Biochemist: The target is an archaeal oxidized purine nucleoside triphosphate hydrolase: MIQKAEVQTLLYLLKQNEVLLIEKKRGLGKGFFNGVGGKVHENESIEEAIIRECIEEIKVLPKNIEWKALLEFINKTNKGNEFFYVHVFTCKEWEGIPEETEEAKPFWFKITEIPFDKMWEDDKYWLPHVLEGKKLFASFEFRDWKLEKGKVFFIGEINELGNKRVQKCRNSKAFSL

The starting minibinder is: KFNPTRVLLLVAQVLLSEVEEEPDTKETRKHIKGLRKAIAWLEKKLAAGNEVDTEEDKERKEEIPYTFRQVKSSLIQ

Computed backbone of the complex, before any changes:
């Protein structure tokens, strides 16, 4: 169950042709660029977690956040599998100016110049699609936090078709490394 | 407008679309059945628009991610 497995959030602030990434100062992703986000605490909603993390990490209050993706991570270890779920959001409106904090340092990148070699390896398989406005589900398998394989499933645009459901899974791609 | 139940519904629907394009086998029929059961429950929860989880709801919430993982594993191989 998603609420019983660890649930995390990611938020990408967007302006024109740029995306905000943070360089993590602590924890598992230290030194990597990522979106704003973190773990969803017990008794807080996913949206509450996004707001809290954004204020804590870059001192910004996000407005009108939009859901884009669900990511599933399966990390295989010699002590068993770990399962994590991440809800990915984007946001084009906020209050405040992004600031460096003890947790993170923010940087604006042109969408064409995202530093994927300094990010978790899965990001290159899903993040460009999210930044283009697509919605998706993706599942990635790691062994001791090294990516082994994954698949991205695109979700159709509901708003384009009004009340019609779009059953669309064109060009879903599986891969092995 | 964000609703985690709707997200699960969208995921179940895209996985069903993928499995329906696979060869008709015992395994794919099992996955289709599991996904349709999940979709029916998720649609019911969205229509109810509420509320308090029953014991069946709690069991179903735990079962859905397992169903997704089983289906996804068959599609990645």
């Amino acid at each position: 169950m998603i609420q019983k497995a660890e649930v995390q959030t990611l938020l990408y602030l967007l302006k024109q042709n740029e995306v905000l990434l943070i360089e993590k100062k602590r924890g598992l992703g230290k030194g990597f660029f990522n979106g704003v986000g973190g773990k969803v605490h017990e008794n807080e909603s996913i949206e509450e977690a996004i707001i809290r993390e954004c204020i804590e990490e870059i001192k910004v209050l996000p407005k009108n956040i939009e859901w884009k993706a669900l990511l599933e991570f399966i990390n295989k270890t010699n002590k068993g599998n770990e399962f994590f779920y991440v809800h990915v959001f984007t946001c084009k409106e906020w209050e405040g100016i992004p600031e460096e904090t003890e947790e993170a340092k923010p940087f604006w990148f042109k969408i064409t110049e995202i530093p994927f070699d300094k990010m978790w390896e899965d990001d290159k398989y899903w993040l460009p699609h999210v930044l283009e406005g697509k919605k998706l589900f993706a599942s990635f398998e790691f062994r001791d936090w090294k990516l082994e394989k994954g698949k991205v499933f695109f979700i159709g645009e509901i708003n384009e078709l009004g009340n019609k459901r779009v059953q669309k899974c064109r060009n879903s791609k599986a891969f092995s490394l | 407008k964000f609703n985690p139940t709707r997200v699960l519904l969208l995921v179940a629907q895209v996985l069903l679309s993928e499995v329906e394009e696979e060869p008709d086998t015992k395994e794919t029929r099992k996955h289709i059945k599991g996904l349709r059961k999940a979709i029916a429950w998720l649609e019911k929860k969205l229509a109810a628009g509420n509320e308090v989880d029953t014991e069946e709801d709690k069991e179903r919430k735990e079962e859905i991610p397992y169903t997704f993982r089983q289906v996804k594993s068959s599609l990645i191989q």

Structural biologist: All the structures and outcomes here are computational predictions, not measurements.

Biochemist: The first trial puts Leu10→Tyr and Glu18→Leu in the binder's first helix. How does that compare with the baseline, our best design so far?

Structural biologist: It is predicted to bind far more weakly. Tyr10 keeps target Ile158 but trades Ile155 for Trp67. Leu18 stays against target Phe153 and reaches Cys169, but cannot hydrogen-bond to Ser172. Binder Val14 and Leu15 both lose Phe153, suggesting that the helix sits less snugly, though neither substitution can be blamed alone.

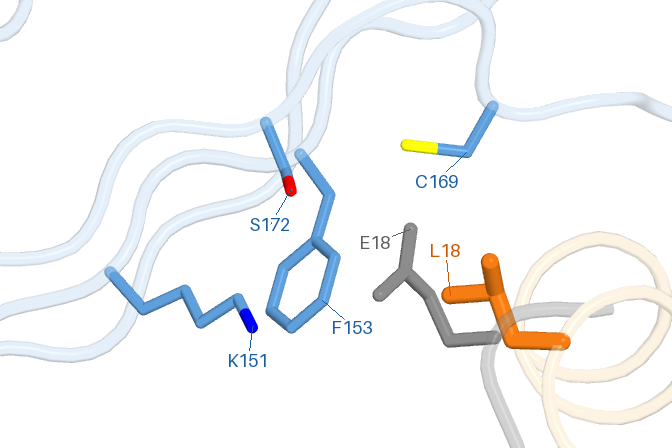
Glu18→Leu near target Phe153, Cys169 and Ser172, with the old side chain gray, the new one orange and the target's residues blue. Here and below, any dashes link polar atoms that lie close in one sampled model; the description keeps to bonds found in a majority of the models.

Biochemist: What does Glu62→Gln, in the binder's third helix, do to binding?

Structural biologist: Essentially nothing, by prediction. Glu62 forms a salt bridge with Lys4 in a target loop, whereas neutral glutamine only grazes target Ile2. The charge pair seems dispensable, so Glu62 stays without being essential.

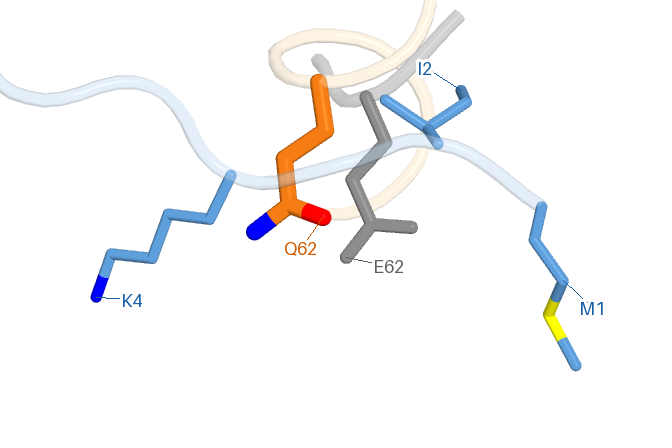
Glu62→Gln beside target Met1, Ile2 and Lys4.

Biochemist: Would you expect Val14→Ile, in the first helix, to bind less well than the baseline?

Structural biologist: Yes, weaker binding is expected. Both side chains touch target Phe153, Ile155 and Cys169, but binder Glu18 loses its hydrogen bond to Ser172, and binder Lys72 loses Phe153. The extra carbon may crowd a spot that valine already fills.

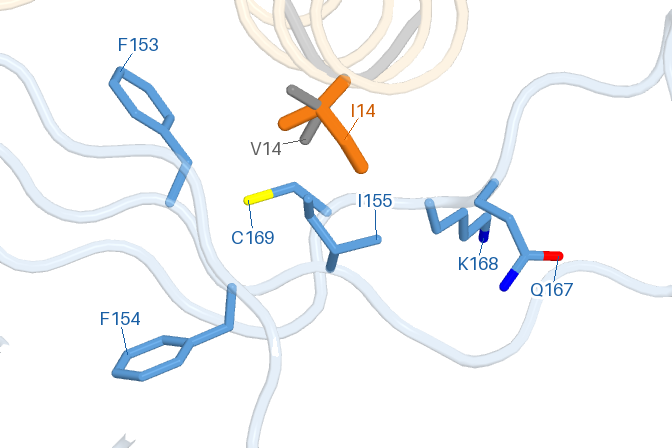
Val14→Ile among target Phe153, Ile155 and Cys169.

Biochemist: If you tried Phe2→Tyr in the binder's N-terminal loop, what would you anticipate?

Structural biologist: A decline in predicted binding. Either ring nestles among target Ile46 and Glu47, on a helix, and Trp67, His87 and Phe89, on strands. The contacts don't explain the loss, but a hydroxyl may be costly to bury in this largely hydrophobic pocket.

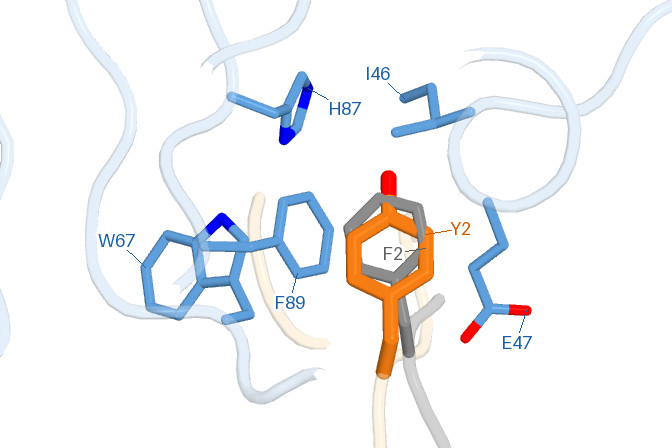
Phe2→Tyr with target Ile46, Glu47, Trp67, His87 and Phe89.

Biochemist: By your best estimate, does Glu62→Leu strengthen, weaken or preserve binding?

Structural biologist: It preserves it, by this estimate. Leucine gives up the salt bridge and only brushes target Lys4, again suggesting that this pairing contributes little. The baseline stands.

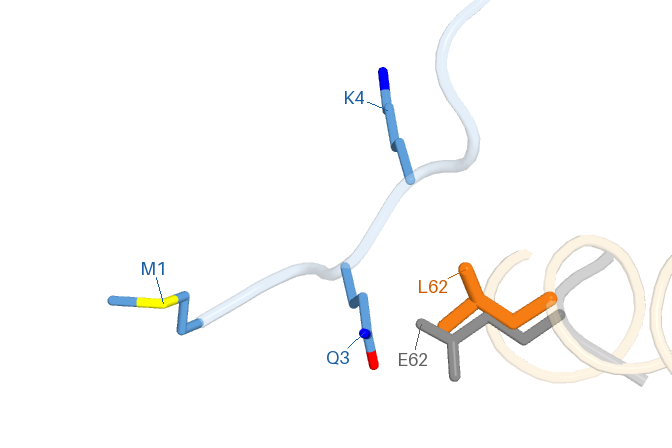
Glu62→Leu near target Met1, Gln3 and Lys4.

Biochemist: How does a variant with Val7→Met, in the first helix, compare with the baseline?

Structural biologist: Its modelled binding is much weaker. Valine fits against target Trp67, Leu70 and His87, while methionine keeps only Trp67. A new backbone hydrogen bond from binder Pro65 to target Tyr85 doesn't compensate. The short, branched side chain probably suits this surface better than a long, flexible one.

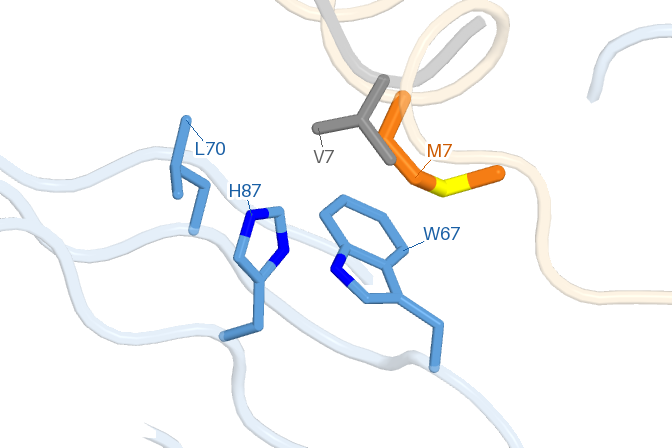
Val7→Met against target Trp67, Leu70 and His87.

Biochemist: What follows from Glu43→Ala, in the binder's second helix?

Structural biologist: Computed binding is about the same. Neither residue makes lasting contact with the target, so there is presumably little to gain or lose. The substitution isn't kept.

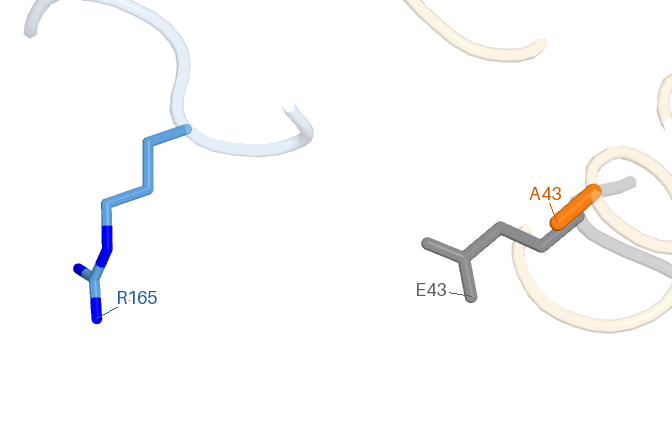
Glu43→Ala with target Arg165.

Biochemist: Should Phe2→Lys bind less well than the baseline?

Structural biologist: Yes, far weaker binding is anticipated. The variant cannot be placed reliably on the target, so its contacts are unknown. It plausibly suffers from offering a charged chain to the pocket where phenylalanine meets target Ile46, Trp67 and Phe89.

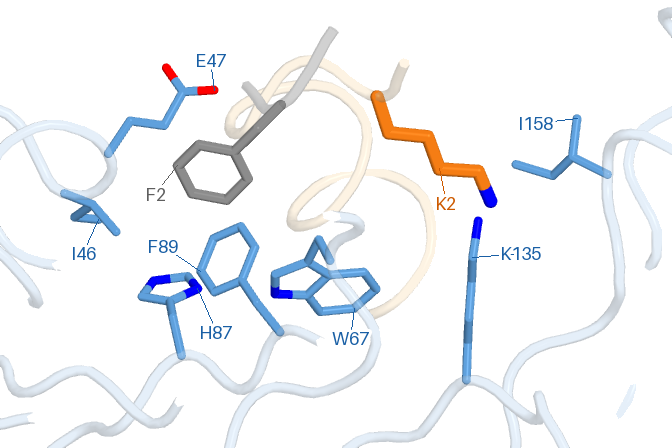
Phe2→Lys, with the variant laid onto the earlier design's pose, near target Ile46, Trp67, His87 and Phe89.

Biochemist: What would you anticipate from Glu62→Met?

Structural biologist: Essentially no change in predicted binding. Methionine lies against target Lys4 without the salt bridge. Charged, polar and hydrophobic side chains all fare alike here, and the baseline keeps glutamate.

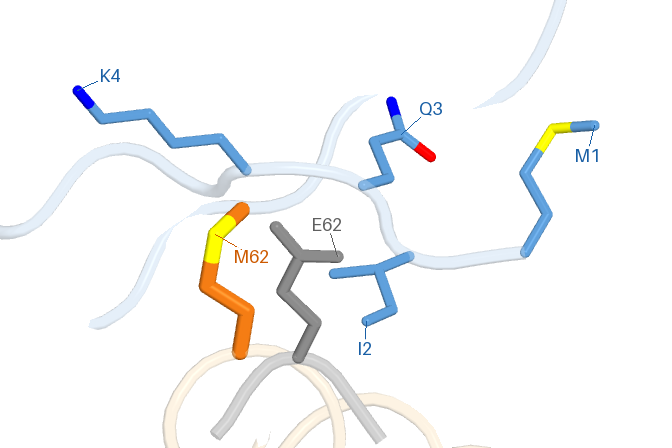
Glu62→Met beside target Ile2, Gln3 and Lys4.

Biochemist: Do Arg69→Leu and Ile76→Met together, both in the third helix, strengthen, weaken or preserve binding?

Structural biologist: They strengthen it, by this estimate, and both enter the baseline. Leu69 gives up arginine's contacts with target Glu72 and Phe83 and its hydrogen bond to Tyr85, touching Ile2 instead. Met76 keeps the target's Lys149, Gly150 and Lys151 strand and also reaches Glu141, while binder Lys72 gains a salt bridge with target Glu72. Methionine's reach may help, but this trial cannot apportion the credit.

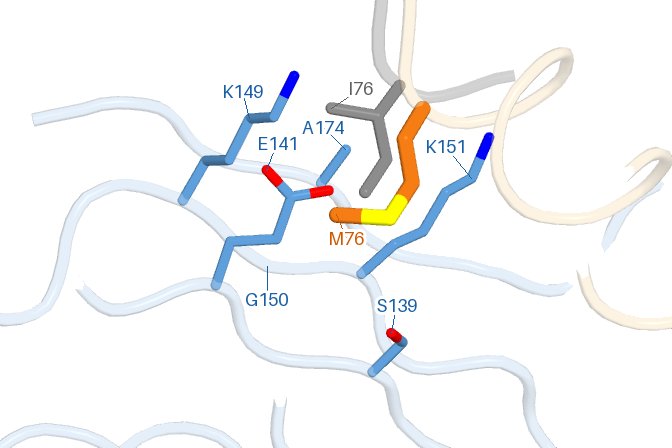
Ile76→Met alongside target Glu141, Lys149, Gly150 and Lys151.

Biochemist: How does Pro65→Phe, in the same helix, compare with that baseline?

Structural biologist: It is predicted to bind more tightly, and it is carried forward. Proline has no stable contact, whereas phenylalanine rests against Tyr85 on a target strand. Binder Val11 gains target Leu70 and binder Leu69 gains Ile74, though binder Leu10 loses Asn159 and Glu160. Aromatic packing is a likely reason, and removing a proline may also steady the helix.

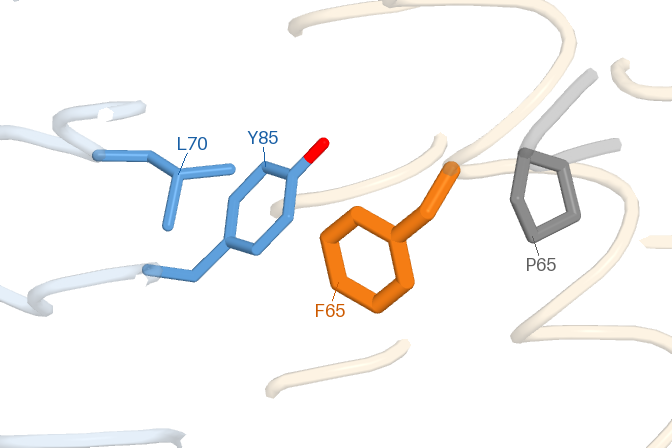
Pro65→Phe near target Leu70 and Tyr85.

Biochemist: What consequence does Val14→Ile have in this background?

Structural biologist: Modelled binding becomes much weaker, so valine stays. Isoleucine retains target Phe153 and Ile155 and adds Ile158. Binder Glu62 also gains a hydrogen bond to the backbone of target Ala5, and binder Leu69 meets target Glu72. These gains don't explain the outcome, but a decline in both backgrounds suggests that position 14 has little room to spare.

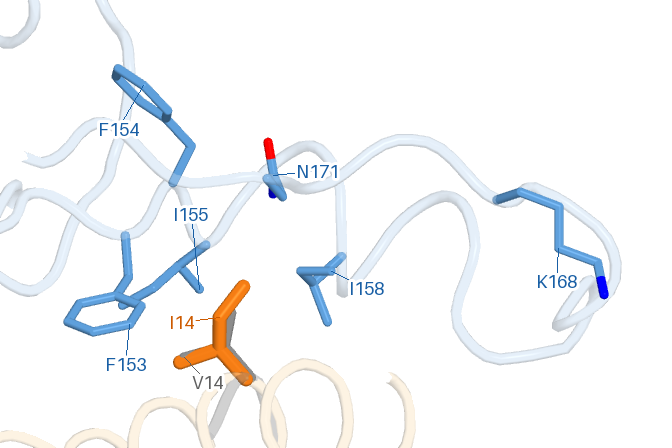
Val14→Ile among target Phe153, Ile155 and Ile158.

Biochemist: Would you expect Leu69→Arg to bind less well than the baseline?

Structural biologist: No, better binding is expected, and arginine returns to the baseline. It keeps leucine's contacts with target Ile74 and Phe83 and adds a hydrogen bond to Tyr85. The backbone of binder Phe65 now also bonds to Tyr85, and binder Glu62 to the backbone of target Ala5. Arginine seems to supply both a stem for packing and a polar tip. That hints that Met76 drove the earlier paired gain, though Phe65 has since changed the setting.

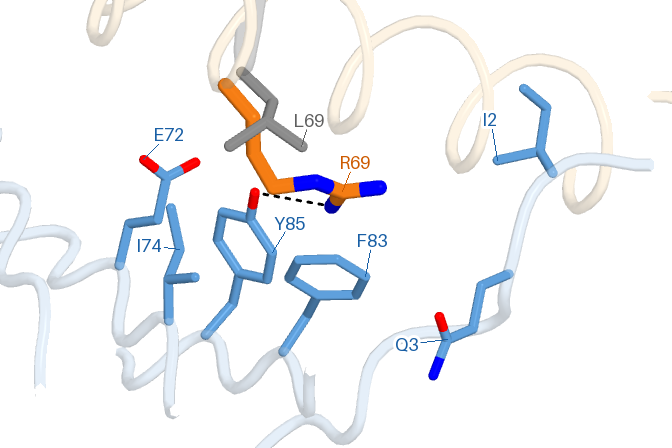
Leu69→Arg with target Ile74, Phe83 and Tyr85.

Biochemist: What if you tried Glu18→Asn in the first helix with Thr67→Val in the third?

Structural biologist: I'd anticipate essentially no change in binding. Asn18 still touches target Phe153 but loses the hydrogen bond to Ser172. Binder position 67 stays clear of any persistent contact either way. Neither substitution is kept.

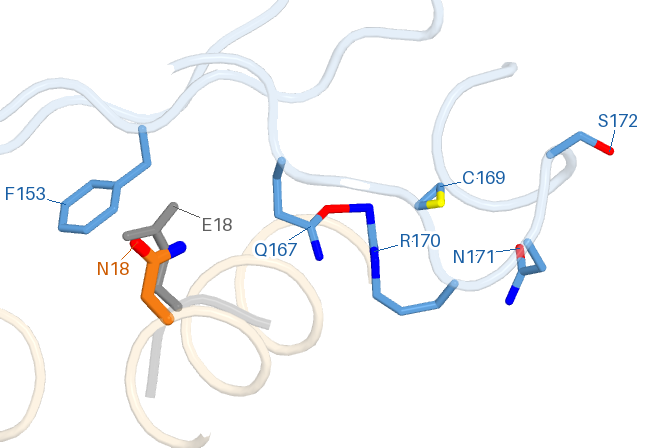
Glu18→Asn near target Phe153, Cys169 and Ser172.

Biochemist: And does Glu18→Asn alone strengthen, weaken or preserve binding?

Structural biologist: It preserves it, by this estimate, so the baseline stands. Again the contact with target Phe153 survives and the bond to Ser172 goes. That bond appears expendable, so its loss is unlikely by itself to explain the earlier declines.

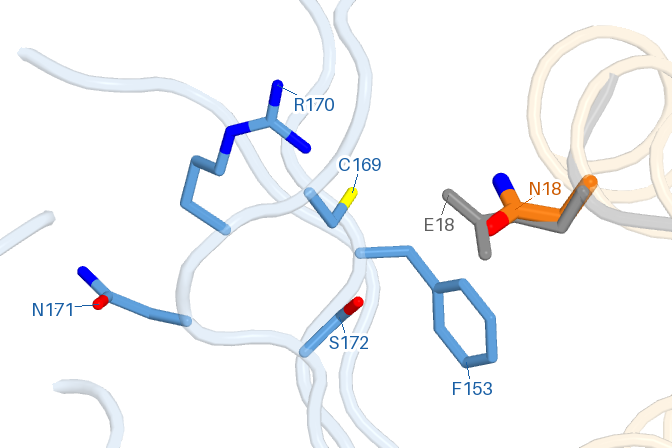
Glu18→Asn on its own, beside target Phe153, Asn171 and Ser172.

Biochemist: Which design is best overall?

Structural biologist: The one carrying Pro65→Phe and Ile76→Met, with Arg69 restored. It is predicted to bind far better than the start, and its interface is modelled with confidence.

Its sequence is: KFNPTRVLLLVAQVLLSEVEEEPDTKETRKHIKGLRKAIAWLEKKLAAGNEVDTEEDKERKEEIFYTFRQVKSSLMQ

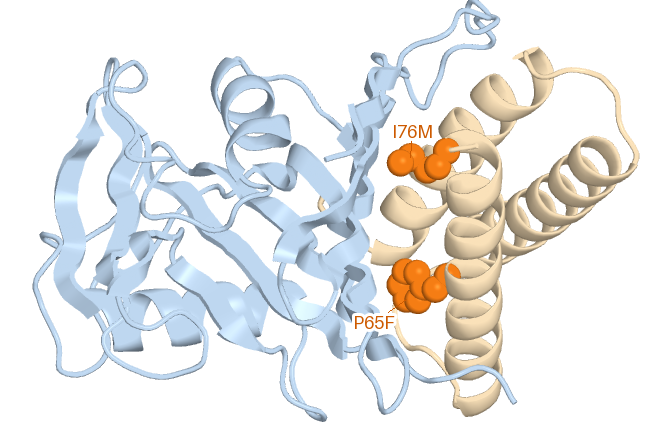
The whole final complex, with the target pale blue, the binder pale orange and the side chains that differ from the start as orange spheres.

Biochemist: So what does this target want from a binder?

Structural biologist: The predictions favor closely fitted hydrophobic side chains along its strands. That means phenylalanine at binder position 2, in the pocket around target Trp67 and Phe89, and compact valines at 7, against Trp67, Leu70 and His87, and at 14, against Phe153 and Ile155. Binder Leu10, Val11, Leu15 and Leu75 extend that surface, though none is varied alone.

On the third helix, they favor phenylalanine at 65 and arginine at 69, both engaging target Tyr85, and probably methionine at 76, along Lys149 to Lys151. Binder Lys72 bonds to target Ser139 and Glu141, but its importance is untested.

Binder positions 43 and 62 look tolerant, as do asparagine at 18 and valine at 67. The changes to avoid, by these predictions, are a hydroxyl or a charge at position 2, larger side chains at 7 or 14, and Tyr10 combined with Leu18.